Engineer: The target is a bacterial BcpO-related WXXGXW repeat protein: MNPKRLHTALAGALLSLTLLSPAAEAARVVVKIGPPAARVEVRAGAPSPRHVWVGGYWRWDGRAHVWVAGGWQLPPRHRAVWVEGHWKKVRGGWTWVPGHWR

The starting binder is a nanobody: EVQLLESGGGLVQPGGSLRLSCAASGRTDGTYDMGWFRQAPGKGREFVATIIWEELTAYYGDSVKGRFTISRDNSKNTAYLQMNSLRAEDTAVYYCAAAGRGQPFPPAPAYYAYWGQGTQVTVSS

The predicted pose of the binder on its target:
């Protein structure tokens, strides 16, 4: 069994970029119950001007949606922009599309 | 890219303990969930444990619940799997994996974009 799907670079060809498709990963788990409305969050002041608010979201814990609170985070790169995750309606229910830094 | 390196595998007697480590490097943006999967000879890949980044909430496969503990040291970008009360059926190659935050339960291999090379754990008399 090889757990290293196609995201391993083999012949120096940088084909690993095709392995970064989040949509293919997100479609593997379908939850029949959609998320509640996002909670409105009160933000403390940012620890520094470089911090970005990463919003809270509903996570499926196997039985219910649980709120995961947002927080201030330092971007991994100068000028990175946070793209929020979301639940996407699909056949049979809902799938999670993770947030990421762009 | 995130690169994962497992360590801490080895040979241990039944009832013994091991601690696995998974060090993440590369473009570690600090917003990923880490998990452990294992594959015994002749079997498919089995979920072992995962830890949710922000809450440090951990989930375990039924076969290891109560015996294994996953933890994370964010300052080192490292996840740990403490394995206690080891049994012969725990013998497997253990793989660390990483995915974007917020992975729903049950954990699915398809959510994990980055995988380590694996570390062998053998439980034998």
């Amino acid at each position: 069994m090889n757990p290293k799907r196609l995201h391993t670079a083999l012949a120096g060809a940088l084909l690993s970029l095709t392995l970064l498709s989040p949509a293919a990963e997100a479609a593997r788990v379908v939850v029949k119950i959609g998320p509640p409305a996002a909670r409105v969050e009160v933000r403390a002041g940012a620890p520094s001007p470089r911090h970005v608010w990463v919003g809270g979201y509903w996570r499926w814990d196997g039985r219910a949606h649980v709120w995961v609170a947002g927080g201030w985070q330092l971007p991994p790169r100068h000028r990175a922009v946070w793209v929020e995750g979301h639940w996407k309606k699909v056949r049979g229910g809902w799938t999670w599309v993770p947030g990421h830094w762009r | 890219e995130v690169q994962l390196l497992e360590s801490g595998g080895g040979l241990v007697q039944p009832g013994g303990s091991l601690r696995l480590s998974c060090a993440a490097s590369g473009r570690t943006d600090g917003t990923y969930d880490m998990g452990w999967f294992r594959q015994a000879p002749g079997k498919g890949r089995e979920f072992v444990a995962t830890i949710i980044w922000e809450e440090l909430t951990a989930y375990y496969g039924d076969s290891v619940k109560g015996r294994f503990t996953i933890s994370r040291d964010n300052s080192k970008n490292t996840a740990y799997l403490q394995m206690n009360s080891l049994r012969a059926e725990d013998t497997a190659v253990y793989y660390c994996a990483a995915a974007g935050r917020g992975q729903p339960f049950p954990p699915a291999p398809a959510y994990y974009a980055y995988w380590g090379q694996g570390t062998q754990v053998t439980v034998s008399s």

Numbering runs sequentially along each chain, with no antibody scheme. How does the binder sit?

Analyst: Every structure and binding change here comes from computation, with nothing observed experimentally. The binder's CDR3 lies against the target's Val29 and its aromatic strand residues Tyr57, Trp60, Trp82 and Trp96. CDR2 gathers around the target's Arg59, while Arg27 in CDR1 sits near the target's like-charged Arg77.

Engineer: The opening round changes the binder's Gly100→Arg, in CDR3. Is that favourable for binding?

Analyst: Unfavourable, by prediction. Gly100 only grazes the target's Pro98, and with arginine no reliable pose emerges. A long, charged side chain may not fit where glycine has none.

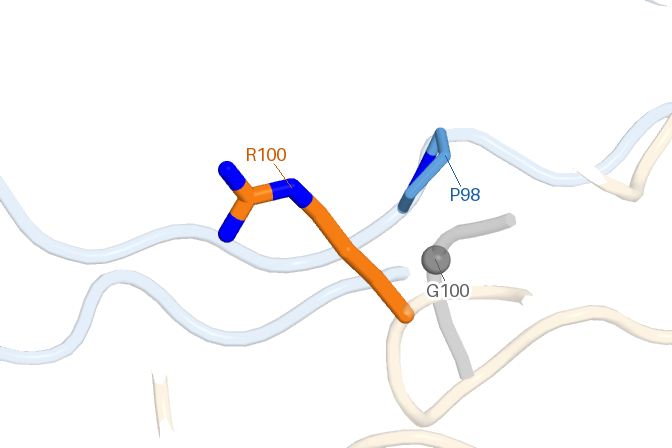
Gly100→Arg beside the target's Pro98, with the old residue gray, the new one orange and target residues blue. Throughout, dashed lines are the polar contacts of just the one model drawn; the text follows the consensus of the predictions, so the two can differ.

Engineer: What is the verdict on Glu55→Ile in CDR2: tighter, looser or the same?

Analyst: Looser, in the model. Glu55 forms a salt bridge with the target's Arg59 and rests on its Val68. Isoleucine could suit the valine but cannot pair with arginine, which may be why the variant finds no convincing placement.

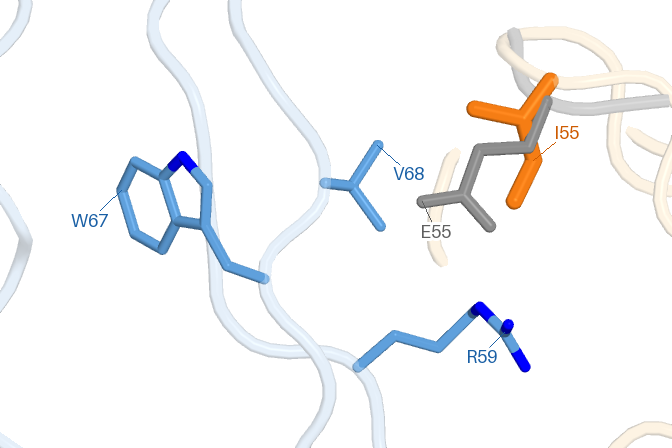
Gly-free strand residues Arg59, Trp67 and Val68 of the target around Glu55→Ile, overlaid on the earlier pose.

Engineer: Does Gly102→Lys in CDR3 reduce binding?

Analyst: Yes, it is predicted to. The backbone of Gly102 hydrogen-bonds to the target's Tyr57 and Trp96, whereas the lysine variant cannot be placed with confidence. Such a close backbone approach probably leaves little room for a long side chain.

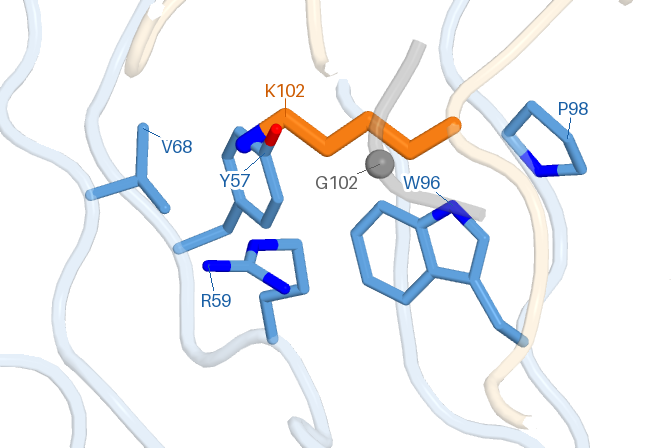
Gly102→Lys overlaid on the earlier pose, near the target's Tyr57, Arg59 and Trp96.

Engineer: Would Phe105→Leu in CDR3 make a stronger or weaker candidate?

Analyst: Neither; predicted binding is about equivalent. Leucine keeps the backbone-to-backbone hydrogen bond with the target's Trp60 and the packing on Asp61, but loses Gly62. As the pose shifts, the target's Arg59 trades its bonds to the binder's Glu55 and Tyr59 for bonds to Asp33 and the Gln103 backbone, and the binder's Pro104 reaches the target's Val31. These exchanges may cancel, and the starting design remains the current lead.

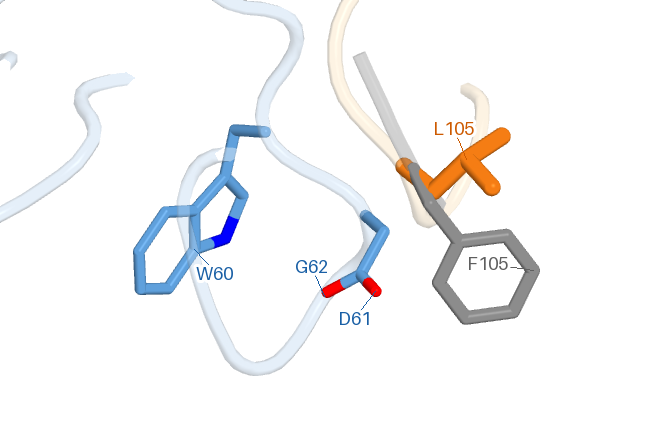
Phe105→Leu with the target's Trp60, Asp61 and Gly62.

Engineer: Would Tyr111→Phe, also in CDR3, be preferred over the current lead?

Analyst: No, the lead is expected to bind better. Tyr111 lies against the target's Val29 and hydrogen-bonds to its backbone. Phenylalanine lacks the hydroxyl and yields no dependable pose, suggesting that this polar group helps seat the starting design.

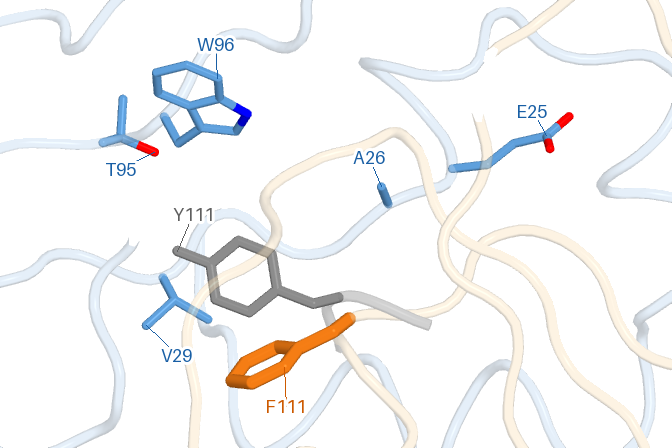
Tyr111→Phe near the target's Val29, Thr95 and Trp96.

Engineer: Is Pro104→Leu in CDR3 favourable or unfavourable?

Analyst: It is computed to be unfavourable. Pro104 nestles among the target's Val29, Trp60 and Trp96, while the leucine variant has no settled position. Both residues are nonpolar, so proline's compact ring and constrained backbone are probably what matter.

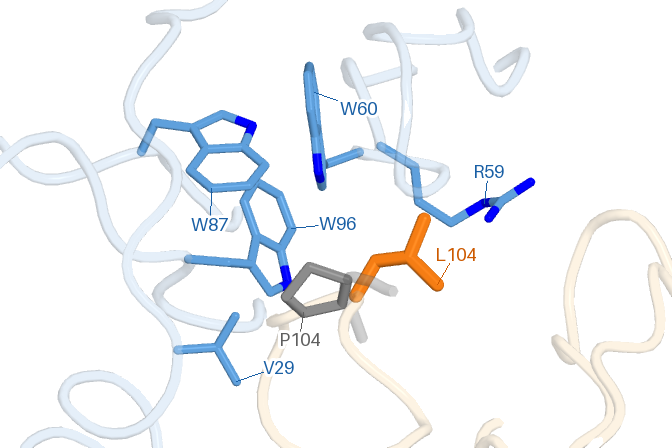
Pro104→Leu overlaid on the earlier pose, among the target's Val29, Trp60, Trp87 and Trp96.

Engineer: And Ile52→Tyr in CDR2: tighter, looser or the same?

Analyst: Much tighter, by prediction, and it becomes the current lead. Both residues pack against the target's Arg59, but an aromatic face can attract arginine's positive charge as isoleucine cannot. That is a plausible reason, though the contacts alone don't explain the gain: the pose shifts, and the binder's Tyr59 actually loses its hydrogen bond to that arginine.

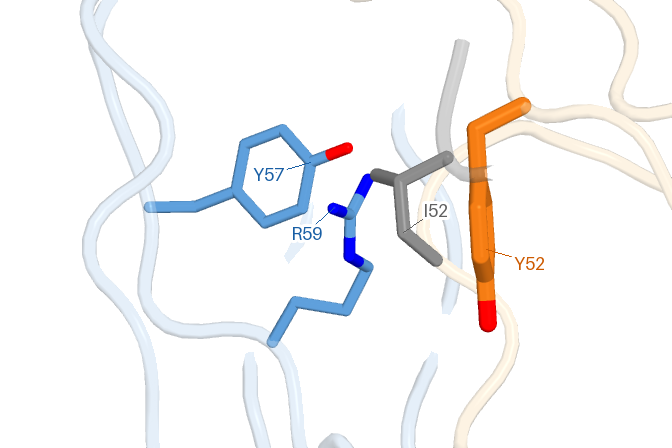
Ile52→Tyr beside the target's Tyr57 and Arg59.

Engineer: With Tyr52 in place, does Ala110→Asn in CDR3 reduce binding?

Analyst: No, predicted binding holds, and the lead stays. Alanine just brushes the target's Arg28, whereas asparagine packs against it. The pose also moves, and the binder's Tyr111 loses its hydrogen bond to the target's Val29 backbone, perhaps offsetting the added contact.

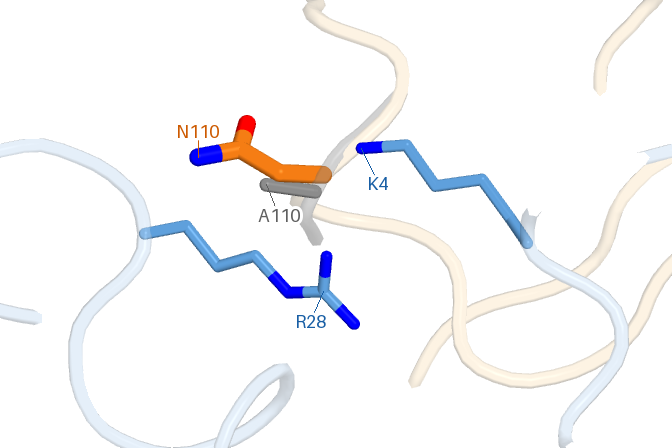
Ala110→Asn near the target's Lys4 and Arg28, with the old binder overlaid on the new pose.

Engineer: Would Pro104→Leu be stronger or weaker on this Tyr52 background?

Analyst: Much weaker, the model suggests. Proline now touches the target's Trp87 as well as Val29, Trp60 and Trp96, and leucine again leaves the pose unresolved. This aromatic cluster seems to select for shape as well as hydrophobicity.

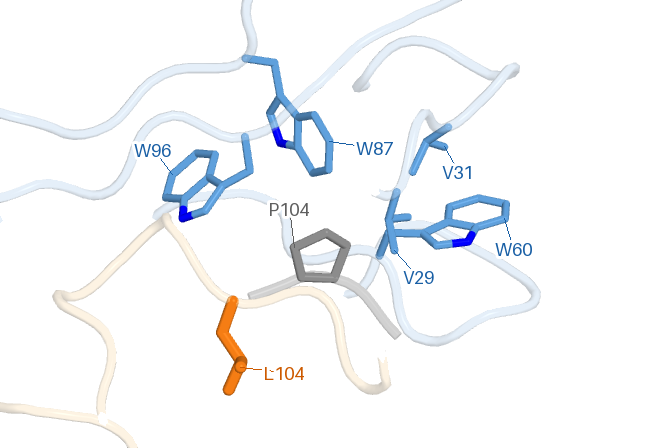
Pro104→Leu overlaid on the earlier pose, with the target's Val29, Val31, Trp60, Trp87 and Trp96.

Engineer: Would Phe105→Tyr be preferred over the current lead?

Analyst: No; neither is predicted to bind better. Tyrosine preserves the backbone bond to the target's Trp60 and the packing on Asp61 and Gly62. Its hydroxyl gains no apparent partner, so the lead keeps phenylalanine.

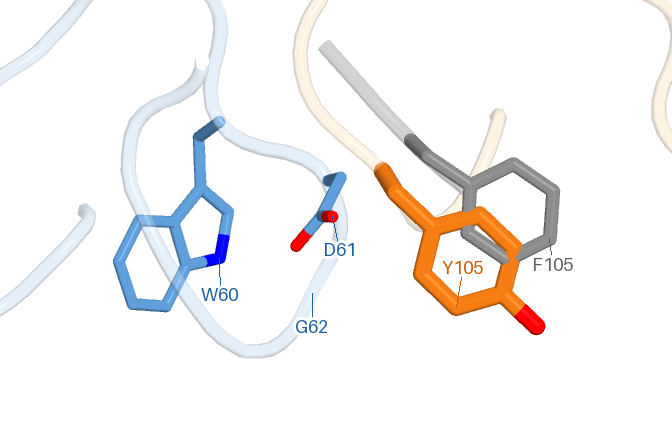
Phe105→Tyr with the target's Trp60, Asp61 and Gly62.

Engineer: Is Tyr114→Trp in CDR3 favourable for binding?

Analyst: It looks neutral in the predictions and is not kept. Neither ring makes lasting contact with the target, so the extra aromatic surface apparently has nothing to work on.

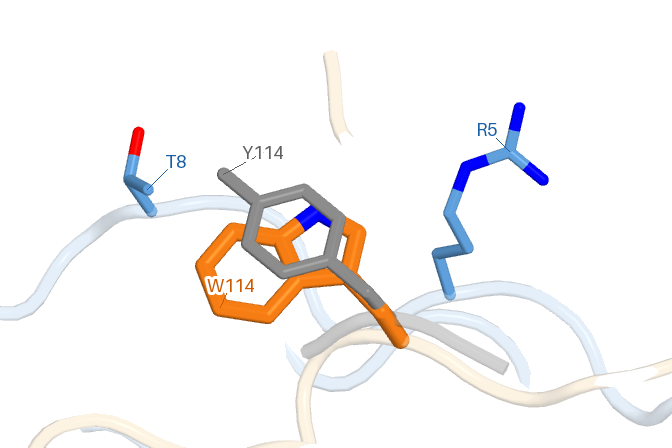
Tyr114→Trp with the target's Arg5 and Thr8.

Engineer: What is the verdict on Tyr52→Arg?

Analyst: Far looser, as modelled. Tyr52 lies against the target's Arg59, and its replacement gives no trustworthy pose. Exchanging the ring for a positive charge probably introduces repulsion from that arginine.

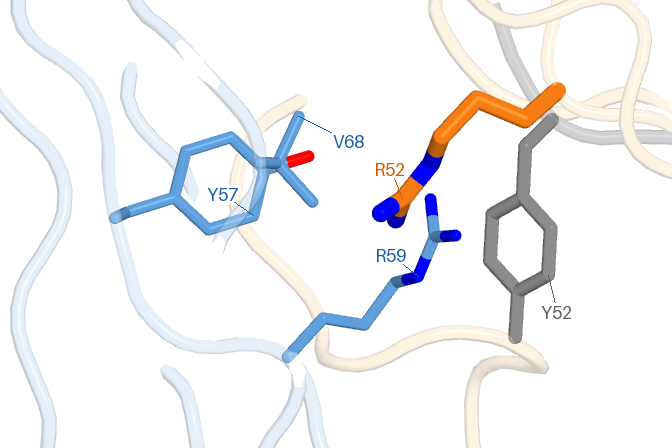
Tyr52→Arg overlaid on the earlier pose, near the target's Tyr57, Arg59 and Val68.

Engineer: Does Asp29→Met in CDR1 reduce binding?

Analyst: No, binding is expected to hold, leaving the lead unchanged. Aspartate touches the target's Pro76 and forms a salt bridge with Arg77, while methionine makes no stable contact. Yet the shifted pose brings the binder's Thr31 onto the target's Trp82 and Trp101, and the binder's Trp53 onto the target's Gln73. It also separates the binder's Arg27 from the target's Arg77. Together these may repay the lost salt bridge.

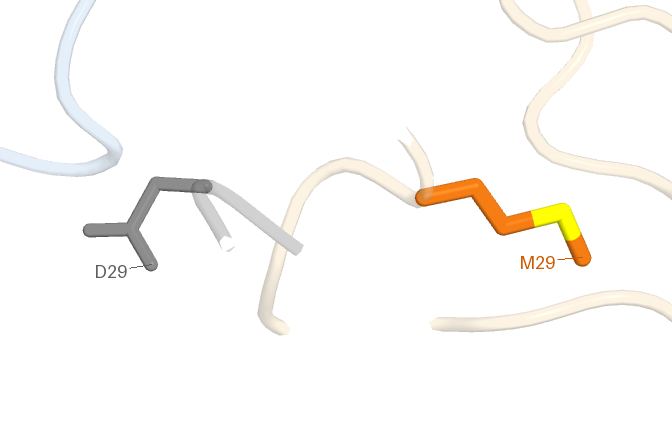
Asp29→Met with the old binder overlaid on the new pose and no target residue near enough to draw.

Engineer: Would Arg101→Asp in CDR3 make a stronger or weaker candidate?

Analyst: A far weaker one, by prediction. Arg101 packs against the target's Tyr57 and Trp82, and its backbone hydrogen-bonds to Trp96. The aspartate variant has no reliable placement. Short and negative, it is probably a poor match for those aromatic faces.

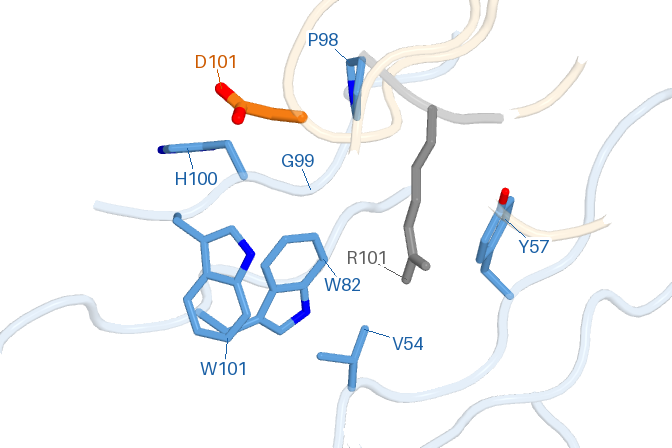
Arg101→Asp overlaid on the earlier pose, near the target's Tyr57, Trp82 and Trp101.

Engineer: Would Arg101→Thr be preferred over the current lead?

Analyst: No, the lead is predicted to bind far better. Threonine is uncharged and also leaves the pose uncertain, so negative charge cannot be the whole explanation. The target's Tyr57 and Trp82 seem to favour arginine's reach, its flat cationic tip, or both.

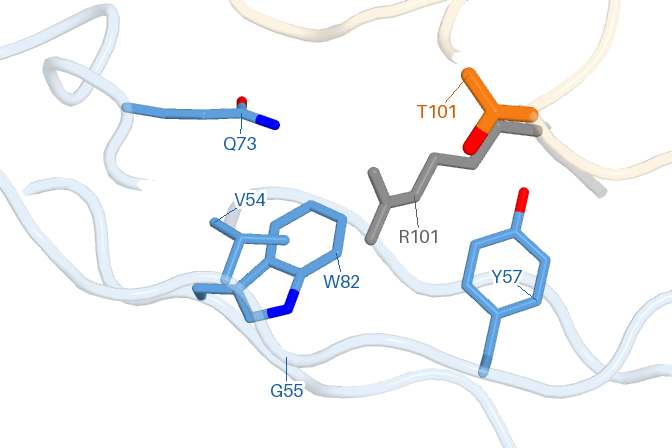
Arg101→Thr overlaid on the earlier pose, near the target's Tyr57, Gln73 and Trp82.

Engineer: Is Phe105→Met favourable or unfavourable?

Analyst: Unfavourable, in the model. Methionine keeps the backbone bond to the target's Trp60 and the packing on Asp61, but loses Gly62 as the pose shifts. Leucine gives up the same contact without penalty on the starting design, so that loss alone doesn't explain it. Methionine's flexibility may contribute.

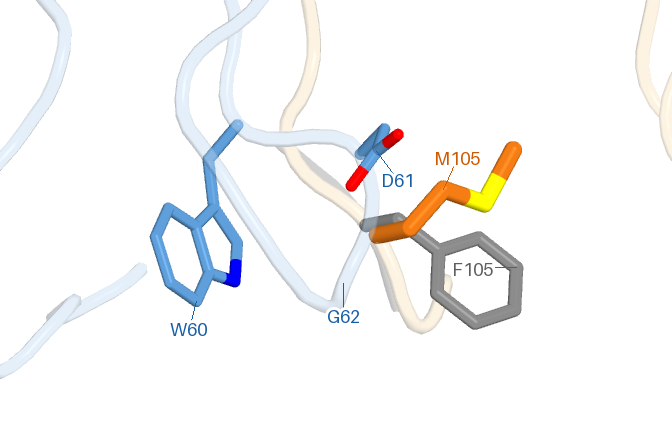
Phe105→Met with the target's Trp60, Asp61 and Gly62.

Engineer: Glu54→Asp in CDR2: tighter, looser or the same?

Analyst: Tighter, by prediction, so it joins Tyr52 in the current lead. Glutamate hydrogen-bonds to the target's Tyr57 and packs on Val68. Aspartate does both and also packs against Tyr57 itself, suggesting that the shorter side chain fits more snugly.

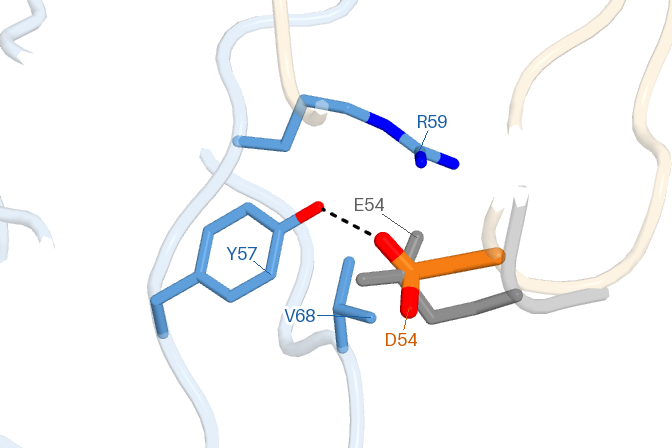
Glu54→Asp with the target's Tyr57, Arg59 and Val68.

Engineer: Does Asp54→Ser reduce binding?

Analyst: Yes, predicted binding drops sharply. Serine loses the hydrogen bond to the target's Tyr57 and only skims that residue and Val68. The pose shifts, adding packing between the binder's Asp29 and the target's Arg77, but this evidently doesn't compensate. The site seems to need a carboxylate's reach and hydrogen-bonding strength.

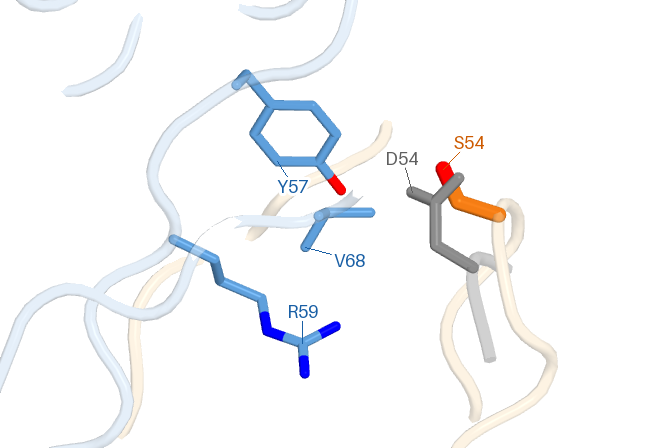
Asp54→Ser with the target's Tyr57, Arg59 and Val68.

Engineer: Would Gly100→Pro make a stronger or weaker candidate?

Analyst: Much weaker, according to the model, with no credible pose. Glycine's faint contact with the target's Pro98 doesn't account for that. Since arginine also fares poorly here, the loop may need glycine's small size or backbone freedom to position its neighbours.

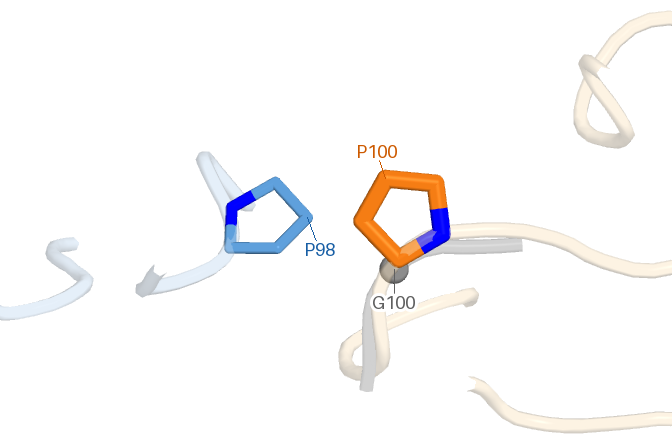
Gly100→Pro overlaid on the earlier pose, beside the target's Pro98.

Engineer: Which design comes out best overall?

Analyst: The one carrying Ile52→Tyr and Glu54→Asp. It is predicted to bind far better than the start, with moderate confidence in its interface.

Its sequence is: EVQLLESGGGLVQPGGSLRLSCAASGRTDGTYDMGWFRQAPGKGREFVATIYWDELTAYYGDSVKGRFTISRDNSKNTAYLQMNSLRAEDTAVYYCAAAGRGQPFPPAPAYYAYWGQGTQVTVSS

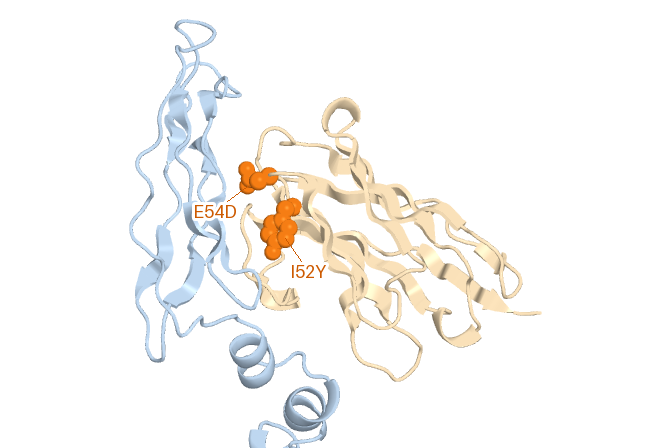
The whole final complex, with the target pale blue, the binder pale orange, and the Ile52→Tyr and Glu54→Asp side chains as orange spheres.

Engineer: So what does this target want from a binder?

Analyst: In CDR2, the predictions favour an aromatic ring at binder position 52 against the target's Arg59, with Glu55 supplying the opposite charge. At binder position 54 they favour a short acid that bonds to the target's Tyr57 and packs on Val68.

In CDR3, they favour glycines at 100 and 102, a long cationic Arg101 against the target's Tyr57 and Trp82, and a compact Pro104 among its valines and tryptophans. Binder position 105 bonds through its backbone to the target's Trp60 and accepts phenylalanine, tyrosine or, on the starting design, leucine. Tyrosine is preferred at 111, although its hydrogen bond is absent from the final model. Binder positions 29, 110 and 114 tolerate the replacements tried.

The predictions argue against positive charge at 52, serine at 54, isoleucine at 55, short side chains at 101 and methionine at 105, and against disturbing the glycines and proline that appear to fit CDR3 to the target's aromatic surface.